# Nanobody mutations against bacterial inosine-5'-monophosphate dehydrogenase

Target, bacterial inosine-5'-monophosphate dehydrogenase: MNVGHILKAKGADVFTLRPEVSLAEVVQVLAERRIGAIVLVDEAGRVAGIVSERDVVRVLAKFGAGVLEKPIGEAMTVKVKTCSSETAIEEVLAIMTKGRFRHLPVIDGGRLSGIVSIGDVVKTKIEEAEREAEQMREYIAAG

Starting nanobody, numbered sequentially along the chain: EVQLVESGGGVVQPGGSLRLSCVASRIDFSVGTMAWYRQTPGNQRDWLATIGTRGRAIYADSVKGRFTVSRDNAKNTVYLQMNSLRPEDTALYYCRDTQSSYWGQGTLVTVSS

Here is the predicted structure of the unmutated complex.
Amino acid sequence: MNVGHILKAKGADVFTLRPEVSLAEVVQVLAERRIGAIVLVDEAGRVAGIVSERDVVRVLAKFGAGVLEKPIGEAMTVKVKTCSSETAIEEVLAIMTKGRFRHLPVIDGGRLSGIVSIGDVVKTKIEEAEREAEQMREYIAAG
Amino acid sequence: EVQLVESGGGVVQPGGSLRLSCVASRIDFSVGTMAWYRQTPGNQRDWLATIGTRGRAIYADSVKGRFTVSRDNAKNTVYLQMNSLRPEDTALYYCRDTQSSYWGQGTLVTVSS
Repeated sequence: MNVGHILKAKGADVFTLRPEVSLAEVVQVLAERRIGAIVLVDEAGRVAGIVSERDVVRVLAKFGAGVLEKPIGEAMTVKVKTCSSETAIEEVLAIMTKGRFRHLPVIDGGRLSGIVSIGDVVKTKIEEAEREAEQMREYIAAG
Repeated sequence: EVQLVESGGGVVQPGGSLRLSCVASRIDFSVGTMAWYRQTPGNQRDWLATIGTRGRAIYADSVKGRFTVSRDNAKNTVYLQMNSLRPEDTALYYCRDTQSSYWGQGTLVTVSS
């Protein structure tokens, strides 16, 4: 199973903002949309990074509320960790676990194709195991 | 293709008030999370305030207590009420839809005696 399978199942929805937006705008979008991360995309359509709720909490704890006024790129170093549709789910899980990322943007041909979460990966692994178990039950019953 | 239209700028004396409006040019486009920025000549745009679709607002320290952002979703319009204006508030004021990143043309506010 690879990331492409996840995107076909869940859709390619991803919420993006420009890197020039204020941290306050990022906070408002995260809270209002009830999403855990936003992908930053520049004017050319290239992924510039990803910002999570955890990143926002960390920056506010470090610099105080005054940092809300700053463009997101000035407020924090934006992480640029991505994967592709061809990336194996096991590799994605390893990246997320090692880097403590809960989301990864998906890049194909230099363009944003979607986003995957650790929940997406876990759900896909569970469904895969369920299909394998059902196939084994059917094989045994036929025999 | 969607253009935001700011209005309500003008000349006012220090201590005065103005109310700016921001509306999308197409009726089929609903504004989402909106922000107000201002720009003085030779400088980058400064963020002033952000308002979510449910009306929750966040303000820059320089305008907190003097400026109030509000919205009328029936009119697809966002407002910036500016009170206790100071000469340093003189600037070109812009609204922006945060998700779509559309900018308006701006409306000029001049605070002078």

All structures here are modeled, so read every effect on binding as a prediction rather than a measurement.

## 1. Arginine 56 to histidine, arginine 96 to tyrosine

The binder's Arg56 makes a backbone hydrogen bond to target Gln28, while its Arg96 grazes target Val21 and Glu25. With these mutations, the binder ends up with about the same predicted binding.

The pose differs, however: His56 lies against target Glu130 with a backbone hydrogen bond, and Tyr96 has no lasting contact. The tie therefore says little about the original site. The starting design remains the parent sequence.

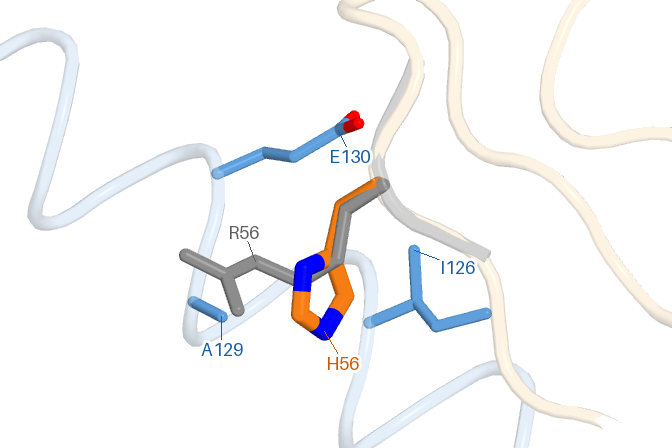
Arginine 56 to histidine near target Ile126, Ala129 and Glu130, with the old binder overlaid on the new pose (old side chain gray, new orange, target blue). These views use one predicted model apiece and draw its polar contacts as dashes; the discussion ignores those that don't recur across predictions.

## 2. Glycine 52 to arginine, arginine 54 to serine

In the binder's CDR2, Gly52 brushes target Gln28 and Glu32, and Arg54 makes a backbone hydrogen bond to that glutamate near target Arg34. The predicted effect on binding is strongly unfavorable.

No reliable pose emerges. Position 52 may lack room for an arginine.

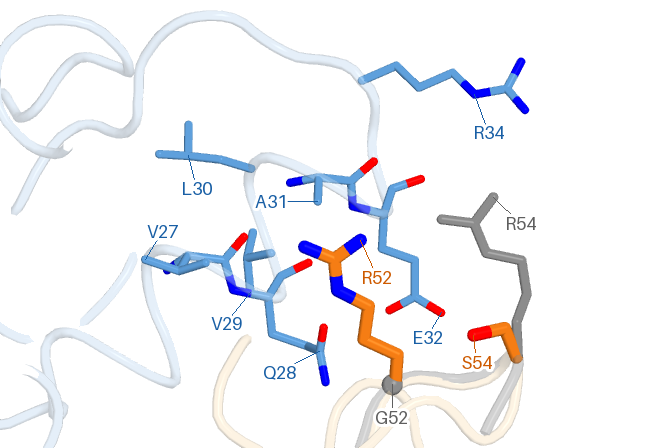
Glycine 52 to arginine and arginine 54 to serine, overlaid on the parent pose near target Gln28, Glu32 and Arg34.

## 3. Alanine 35 to valine, threonine 50 to tyrosine

Both binder residues rest against target Glu25, and Thr50 also meets target Gln28. Against the parent sequence, this variant is predicted to lose heavily on binding.

Its placement is uncertain. Both side chains grow, which could crowd the target helix.

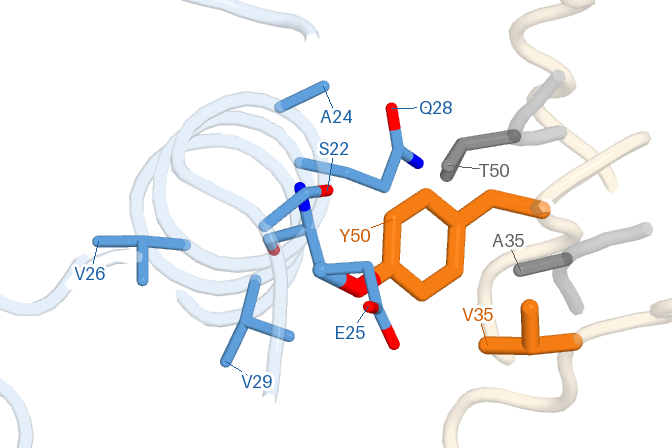
Alanine 35 to valine and threonine 50 to tyrosine beside target Ala24, Glu25 and Gln28.

## 4. Arginine 56 to glutamine, isoleucine 58 to tyrosine

Binder Arg56 has its backbone bond to target Gln28, and binder Ile58 skims target Ala24, Val27, Gln28 and Leu68. The variant carrying these mutations falls far short of the parent sequence in modeled binding.

It has no dependable pose. Tyrosine may be too bulky for this mostly nonpolar patch.

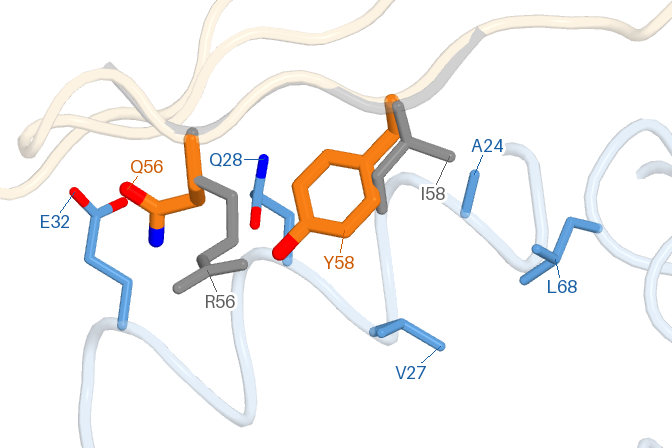
Arginine 56 to glutamine and isoleucine 58 to tyrosine, overlaid on the parent pose near target Ala24, Gln28 and Leu68.

## 5. Threonine 50 to histidine, threonine 98 to isoleucine

Binder Thr50 touches target Glu25 and Gln28. Thr98, in CDR3, contacts target Leu17 and hydrogen-bonds to the same Glu25. These mutations send predicted binding sharply down from the parent sequence.

The new contacts are unresolved, but isoleucine has no hydroxyl, which plausibly costs the bond to Glu25.

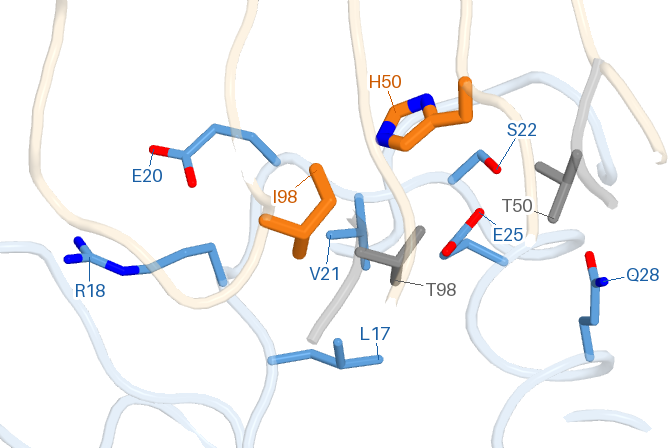
Threonine 50 to histidine and threonine 98 to isoleucine beside target Leu17, Glu25 and Gln28.

## 6. Threonine 33 to methionine, serine 101 to proline

Thr33, in CDR1, leans on target Gln28 and hydrogen-bonds to target Glu32, while binder Ser101 just reaches target Arg18. If the binder takes both mutations, its complex is expected to form far less readily.

The model cannot place it reliably. Methionine may be too long, or proline may distort CDR3.

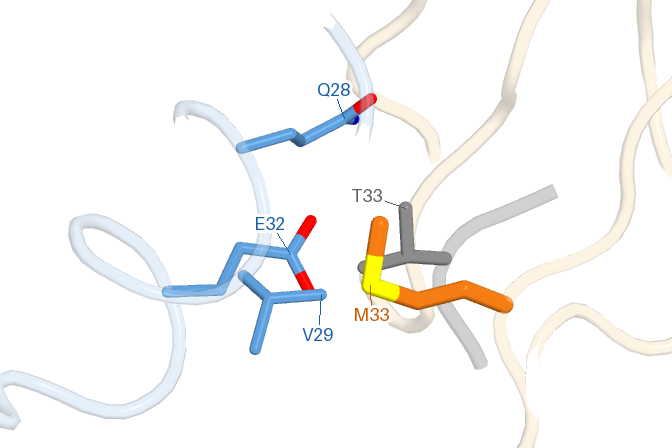
Threonine 33 to methionine beside target Gln28, Val29 and Glu32.

## 7. Alanine 35 to valine, glutamine 99 to phenylalanine

Binder Ala35 sits against target Glu25, and binder Gln99 touches target Phe15 and hydrogen-bonds to target Arg33. With this pair, predicted binding ends up much worse.

No clear pose results. Phenylalanine cannot keep that hydrogen bond, though Val35, shared with variant 3, could also be responsible.

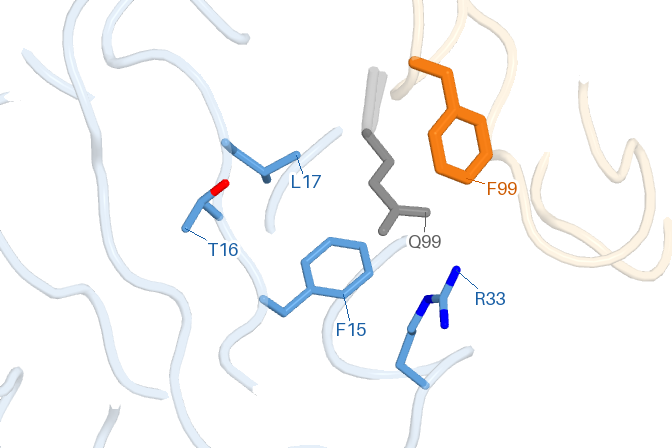
Glutamine 99 to phenylalanine, overlaid on the parent pose near target Phe15, Leu17 and Arg33.

## 8. Arginine 96 to leucine, serine 101 to aspartate

These CDR3 residues make only glancing contact, Arg96 with target Val21 and Glu25, and Ser101 with target Arg18. The computed effect on binding is unfavorable.

The pose is unsettled. A more negative loop may be less suited to the surface around target Glu20 and Glu25.

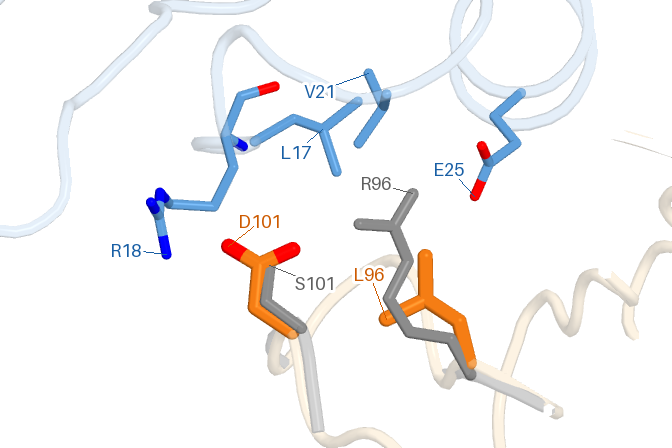
Arginine 96 to leucine and serine 101 to aspartate, overlaid on the parent pose near target Arg18, Val21 and Glu25.

## 9. Glycine 52 to valine, threonine 98 to lysine

Binder Gly52 lies near target Gln28 and Glu32, and binder Thr98 hydrogen-bonds to target Glu25. Against the parent sequence, the pair loses by a wide margin in predicted binding.

There is no trustworthy pose. Crowding at 52 and loss of the hydroxyl at 98 are both plausible causes.

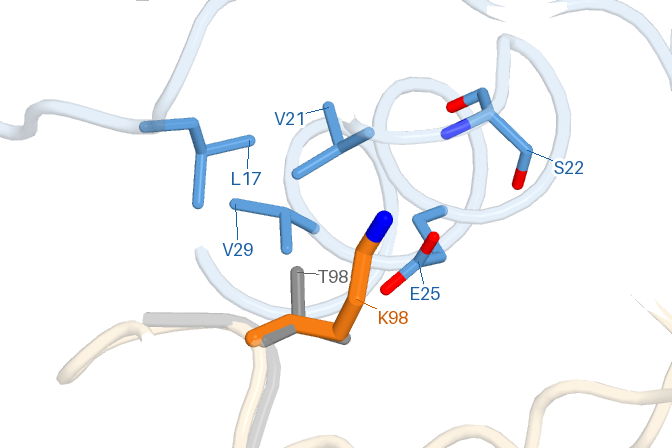
Threonine 98 to lysine, overlaid on the parent pose near target Leu17, Val21 and Glu25.

## 10. Glycine 52 to aspartate, alanine 57 to leucine

Both binder residues lightly touch target Gln28, and Gly52 also approaches target Glu32. This variant greatly underperforms the parent sequence in modeled binding.

Its contacts are uncertain. Aspartate could repel Glu32, but losses with basic, nonpolar and acidic replacements alike suggest a lack of space at 52.

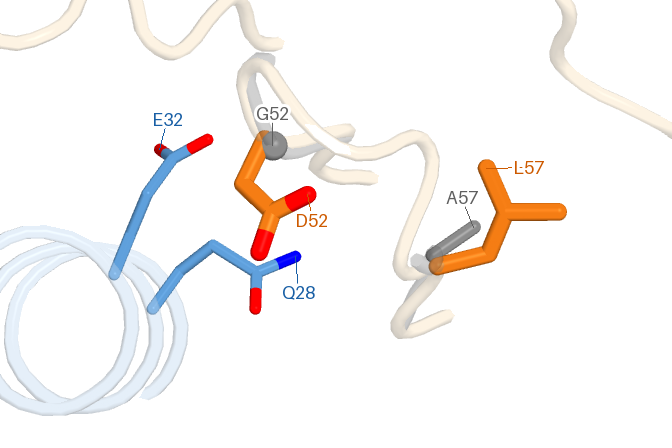
Glycine 52 to aspartate and alanine 57 to leucine, overlaid on the parent pose near target Gln28 and Glu32.

## 11. Arginine 54 to lysine, serine 101 to glycine

Binder Arg54 has a backbone bond to target Glu32 but sits near the like charge of target Arg34. Binder Ser101 grazes target Arg18. With these mutations, predicted binding is up on the parent sequence.

Lys54 only brushes Glu32, and Gly101 still grazes Arg18. Binder Thr50 trades target Gln28 for Ala24, while binder Arg96 approaches the positive Arg18. Less repulsion from Arg34 may explain the gain, although neither mutation is tested alone. Both carry forward into the new parent sequence.

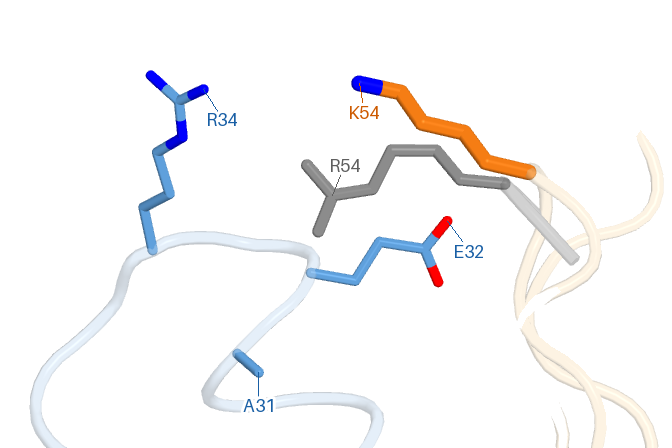
Arginine 54 to lysine beside target Ala31, Glu32 and Arg34.

## 12. Glycine 32 to asparagine, isoleucine 58 to leucine

Binder Gly32 has no persistent target contact, and binder Ile58 now rests on target Ala24. With both mutated, the complex is expected to form much less readily.

No convincing pose is found, so contacts do not explain the loss. CDR1 may need glycine's flexibility, or isoleucine's shape may matter.

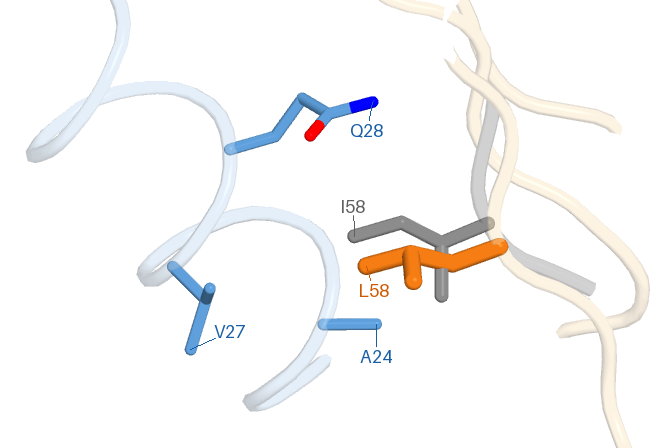
Isoleucine 58 to leucine beside target Ala24, Val27 and Gln28.

## 13. Threonine 98 to arginine, glutamine 99 to serine

Binder Thr98 engages target Leu17 and Glu25, and binder Gln99 lies against target Phe15. After these mutations, the binder ends up far worse in predicted binding.

Its position is poorly defined. As with lysine, a long positive side chain at 98 may be no substitute for a small hydroxyl, even next to a glutamate.

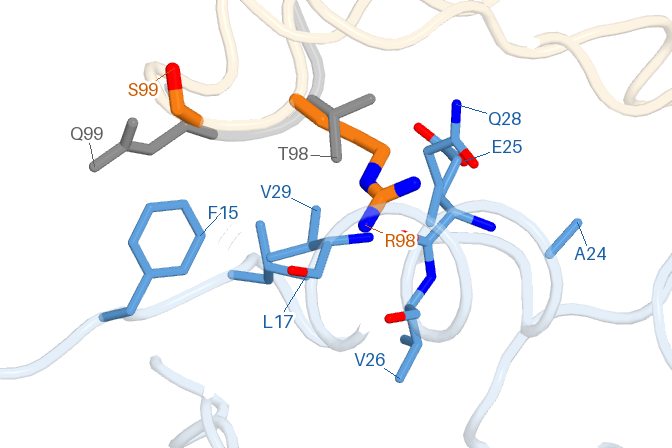
Threonine 98 to arginine and glutamine 99 to serine, overlaid on the parent pose near target Phe15, Leu17 and Glu25.

## 14. Arginine 56 to lysine, glycine 101 to arginine

Binder Arg56 makes its backbone bond to target Gln28, and binder Gly101 skims target Arg18. For binding, the prediction is unfavorable.

Lys56 keeps the bond, and Arg101 hydrogen-bonds to the backbone of target Glu43. The pose shifts, parting binder Thr50 from target Ala24 and binder Arg96 from Arg18. The poorer fit may outweigh both the added bond and the eased repulsion.

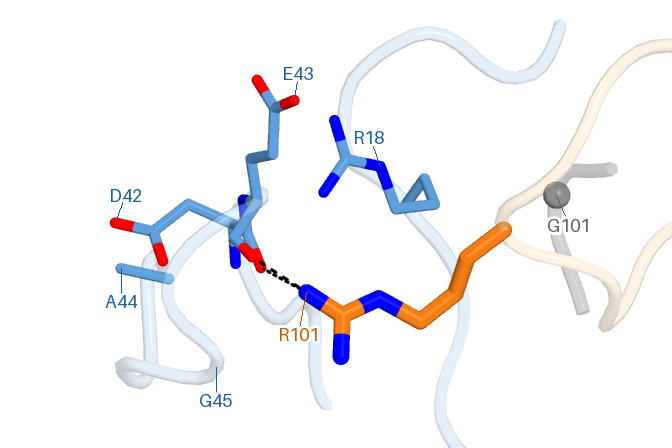
Glycine 101 to arginine beside target Arg18, Asp42 and Glu43.

## 15. Threonine 53 to arginine, threonine 98 to serine

Binder Thr53 hydrogen-bonds to target Glu32, while binder Thr98 packs against target Leu17 and Glu25 and bonds to the latter. These mutations leave computed binding roughly flat against the parent sequence, and neither is kept.

Ser98 loses the packing but retains the bond, suggesting that the hydroxyl matters most. Arg53 still bonds to Glu32 but nears the like charge of target Arg33. The binder's Arg96 gains contact with target Glu20, and its Ser100 a backbone bond to target Arg18, so gains and losses may cancel.

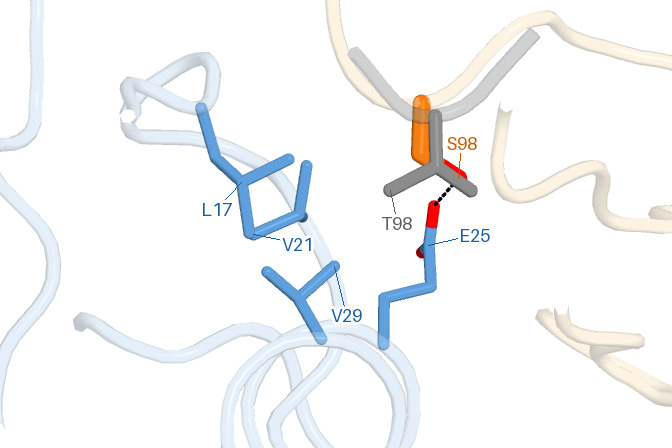
Threonine 98 to serine beside target Leu17, Val21 and Glu25.

## 16. Threonine 50 to histidine, arginine 56 to glutamine

Binder Thr50 sits on target Ala24, and binder Arg56 has its backbone bond to target Gln28. Against the parent sequence, this variant is predicted to lose badly on binding.

The model settles on no pose. Every variant with a ring at 50 fares poorly, suggesting tight space, though Gln56 also appears in variant 4.

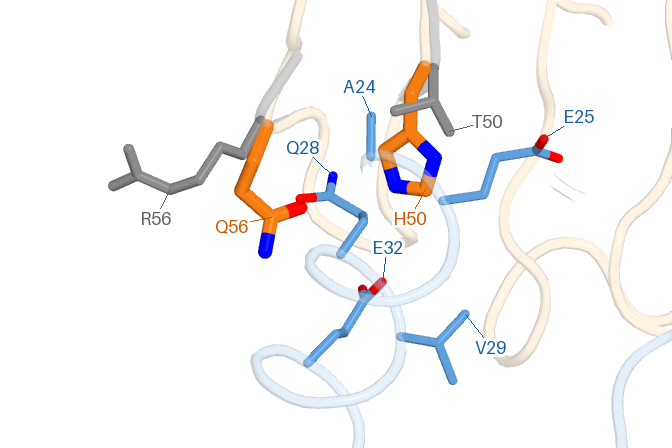
Threonine 50 to histidine and arginine 56 to glutamine, overlaid on the parent pose near target Ala24, Glu25 and Gln28.

## 17. Lysine 54 to tyrosine, isoleucine 58 to valine

Binder Lys54 scarcely reaches target Glu32, and binder Ile58 contacts target Ala24. The binder carrying this pair trails far behind the parent sequence in predicted binding.

Its docking is uncertain. Valine may be too short to reach Ala24, but the tyrosine could equally be the cause.

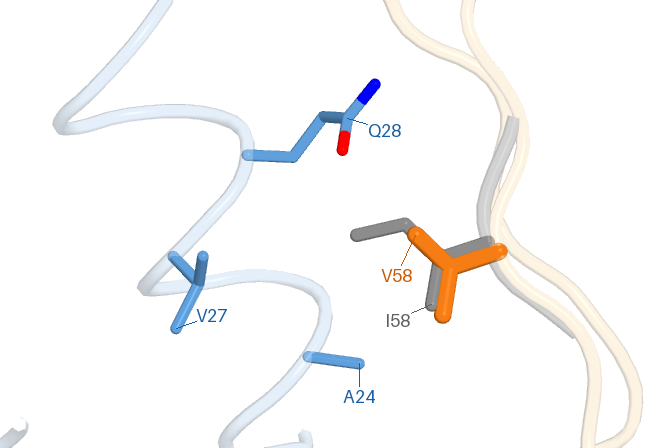
Isoleucine 58 to valine beside target Ala24, Val27 and Gln28.

## 18. Threonine 33 to isoleucine, glutamine 99 to glutamate

Binder Thr33 touches target Gln28 and hydrogen-bonds to target Glu32, and binder Gln99 rests on target Phe15. If the binder takes these mutations, its complex is expected to form far more readily.

Ile33 gives up the hydrogen bond and packs across target Gln28, Val29 and Glu32. Glu99 meets target Leu17 and forms a salt bridge with target Arg33. Broader packing and charge pairing may both contribute, and isoleucine's compact branch may fit better than the methionine of variant 6. Both mutations are kept.

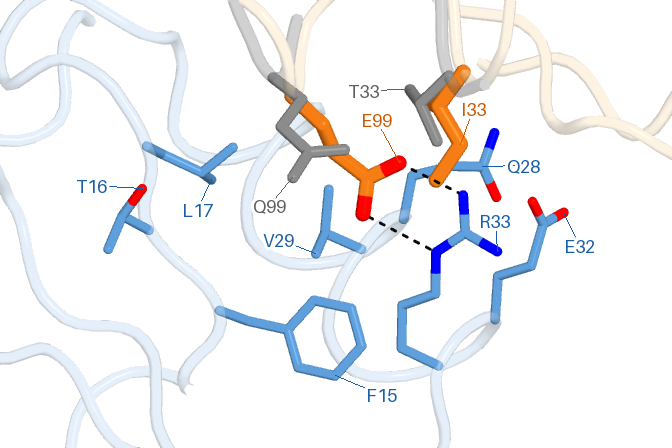
Threonine 33 to isoleucine and glutamine 99 to glutamate beside target Leu17, Gln28, Val29, Glu32 and Arg33.

## What the predictions favor

Variant 18 is the best overall, with much better predicted binding than the start. It combines threonine 33 to isoleucine, arginine 54 to lysine, glutamine 99 to glutamate and serine 101 to glycine.

Final nanobody: EVQLVESGGGVVQPGGSLRLSCVASRIDFSVGIMAWYRQTPGNQRDWLATIGTKGRAIYADSVKGRFTVSRDNAKNTVYLQMNSLRPEDTALYYCRDTESGYWGQGTLVTVSS

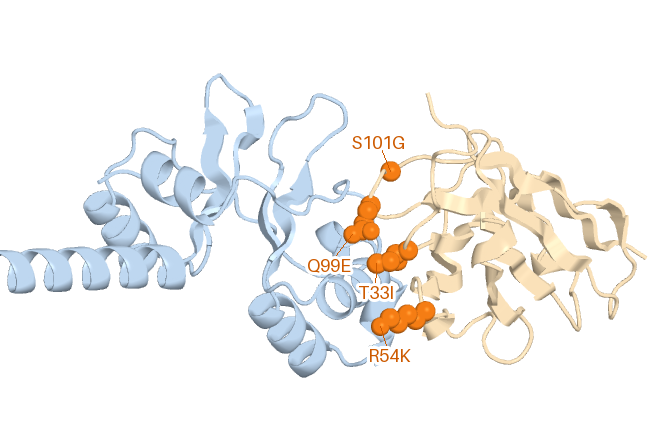
The final complex, with the target pale blue, the binder pale orange and side chains that differ from the start as orange spheres.

The predictions favor a close fit along the target helix from Ala24 to Arg33. The binder's Ala35, Tyr37, Trp47 and Thr98 surround target Glu25, with the tyrosine and threonine supplying hydrogen bonds. Binder Thr53 and Arg56 bond to target Glu32 and Gln28 respectively, and binder Trp47, Ala60 and Asp61 hold target Glu69. Salt bridges join binder Glu99 to target Arg33 and binder Arg96 to target Glu20.

Because mutations come in pairs, preferences at single positions are inferences. On the binder, the models favor a branched nonpolar side chain at 33 together with an acid at 99, a small hydroxyl side chain at 98, and isoleucine at 58. They argue against enlarging Ala35, putting a ring at 50, adding a side chain to Gly52, or replacing Thr98 with a nonpolar or long basic residue.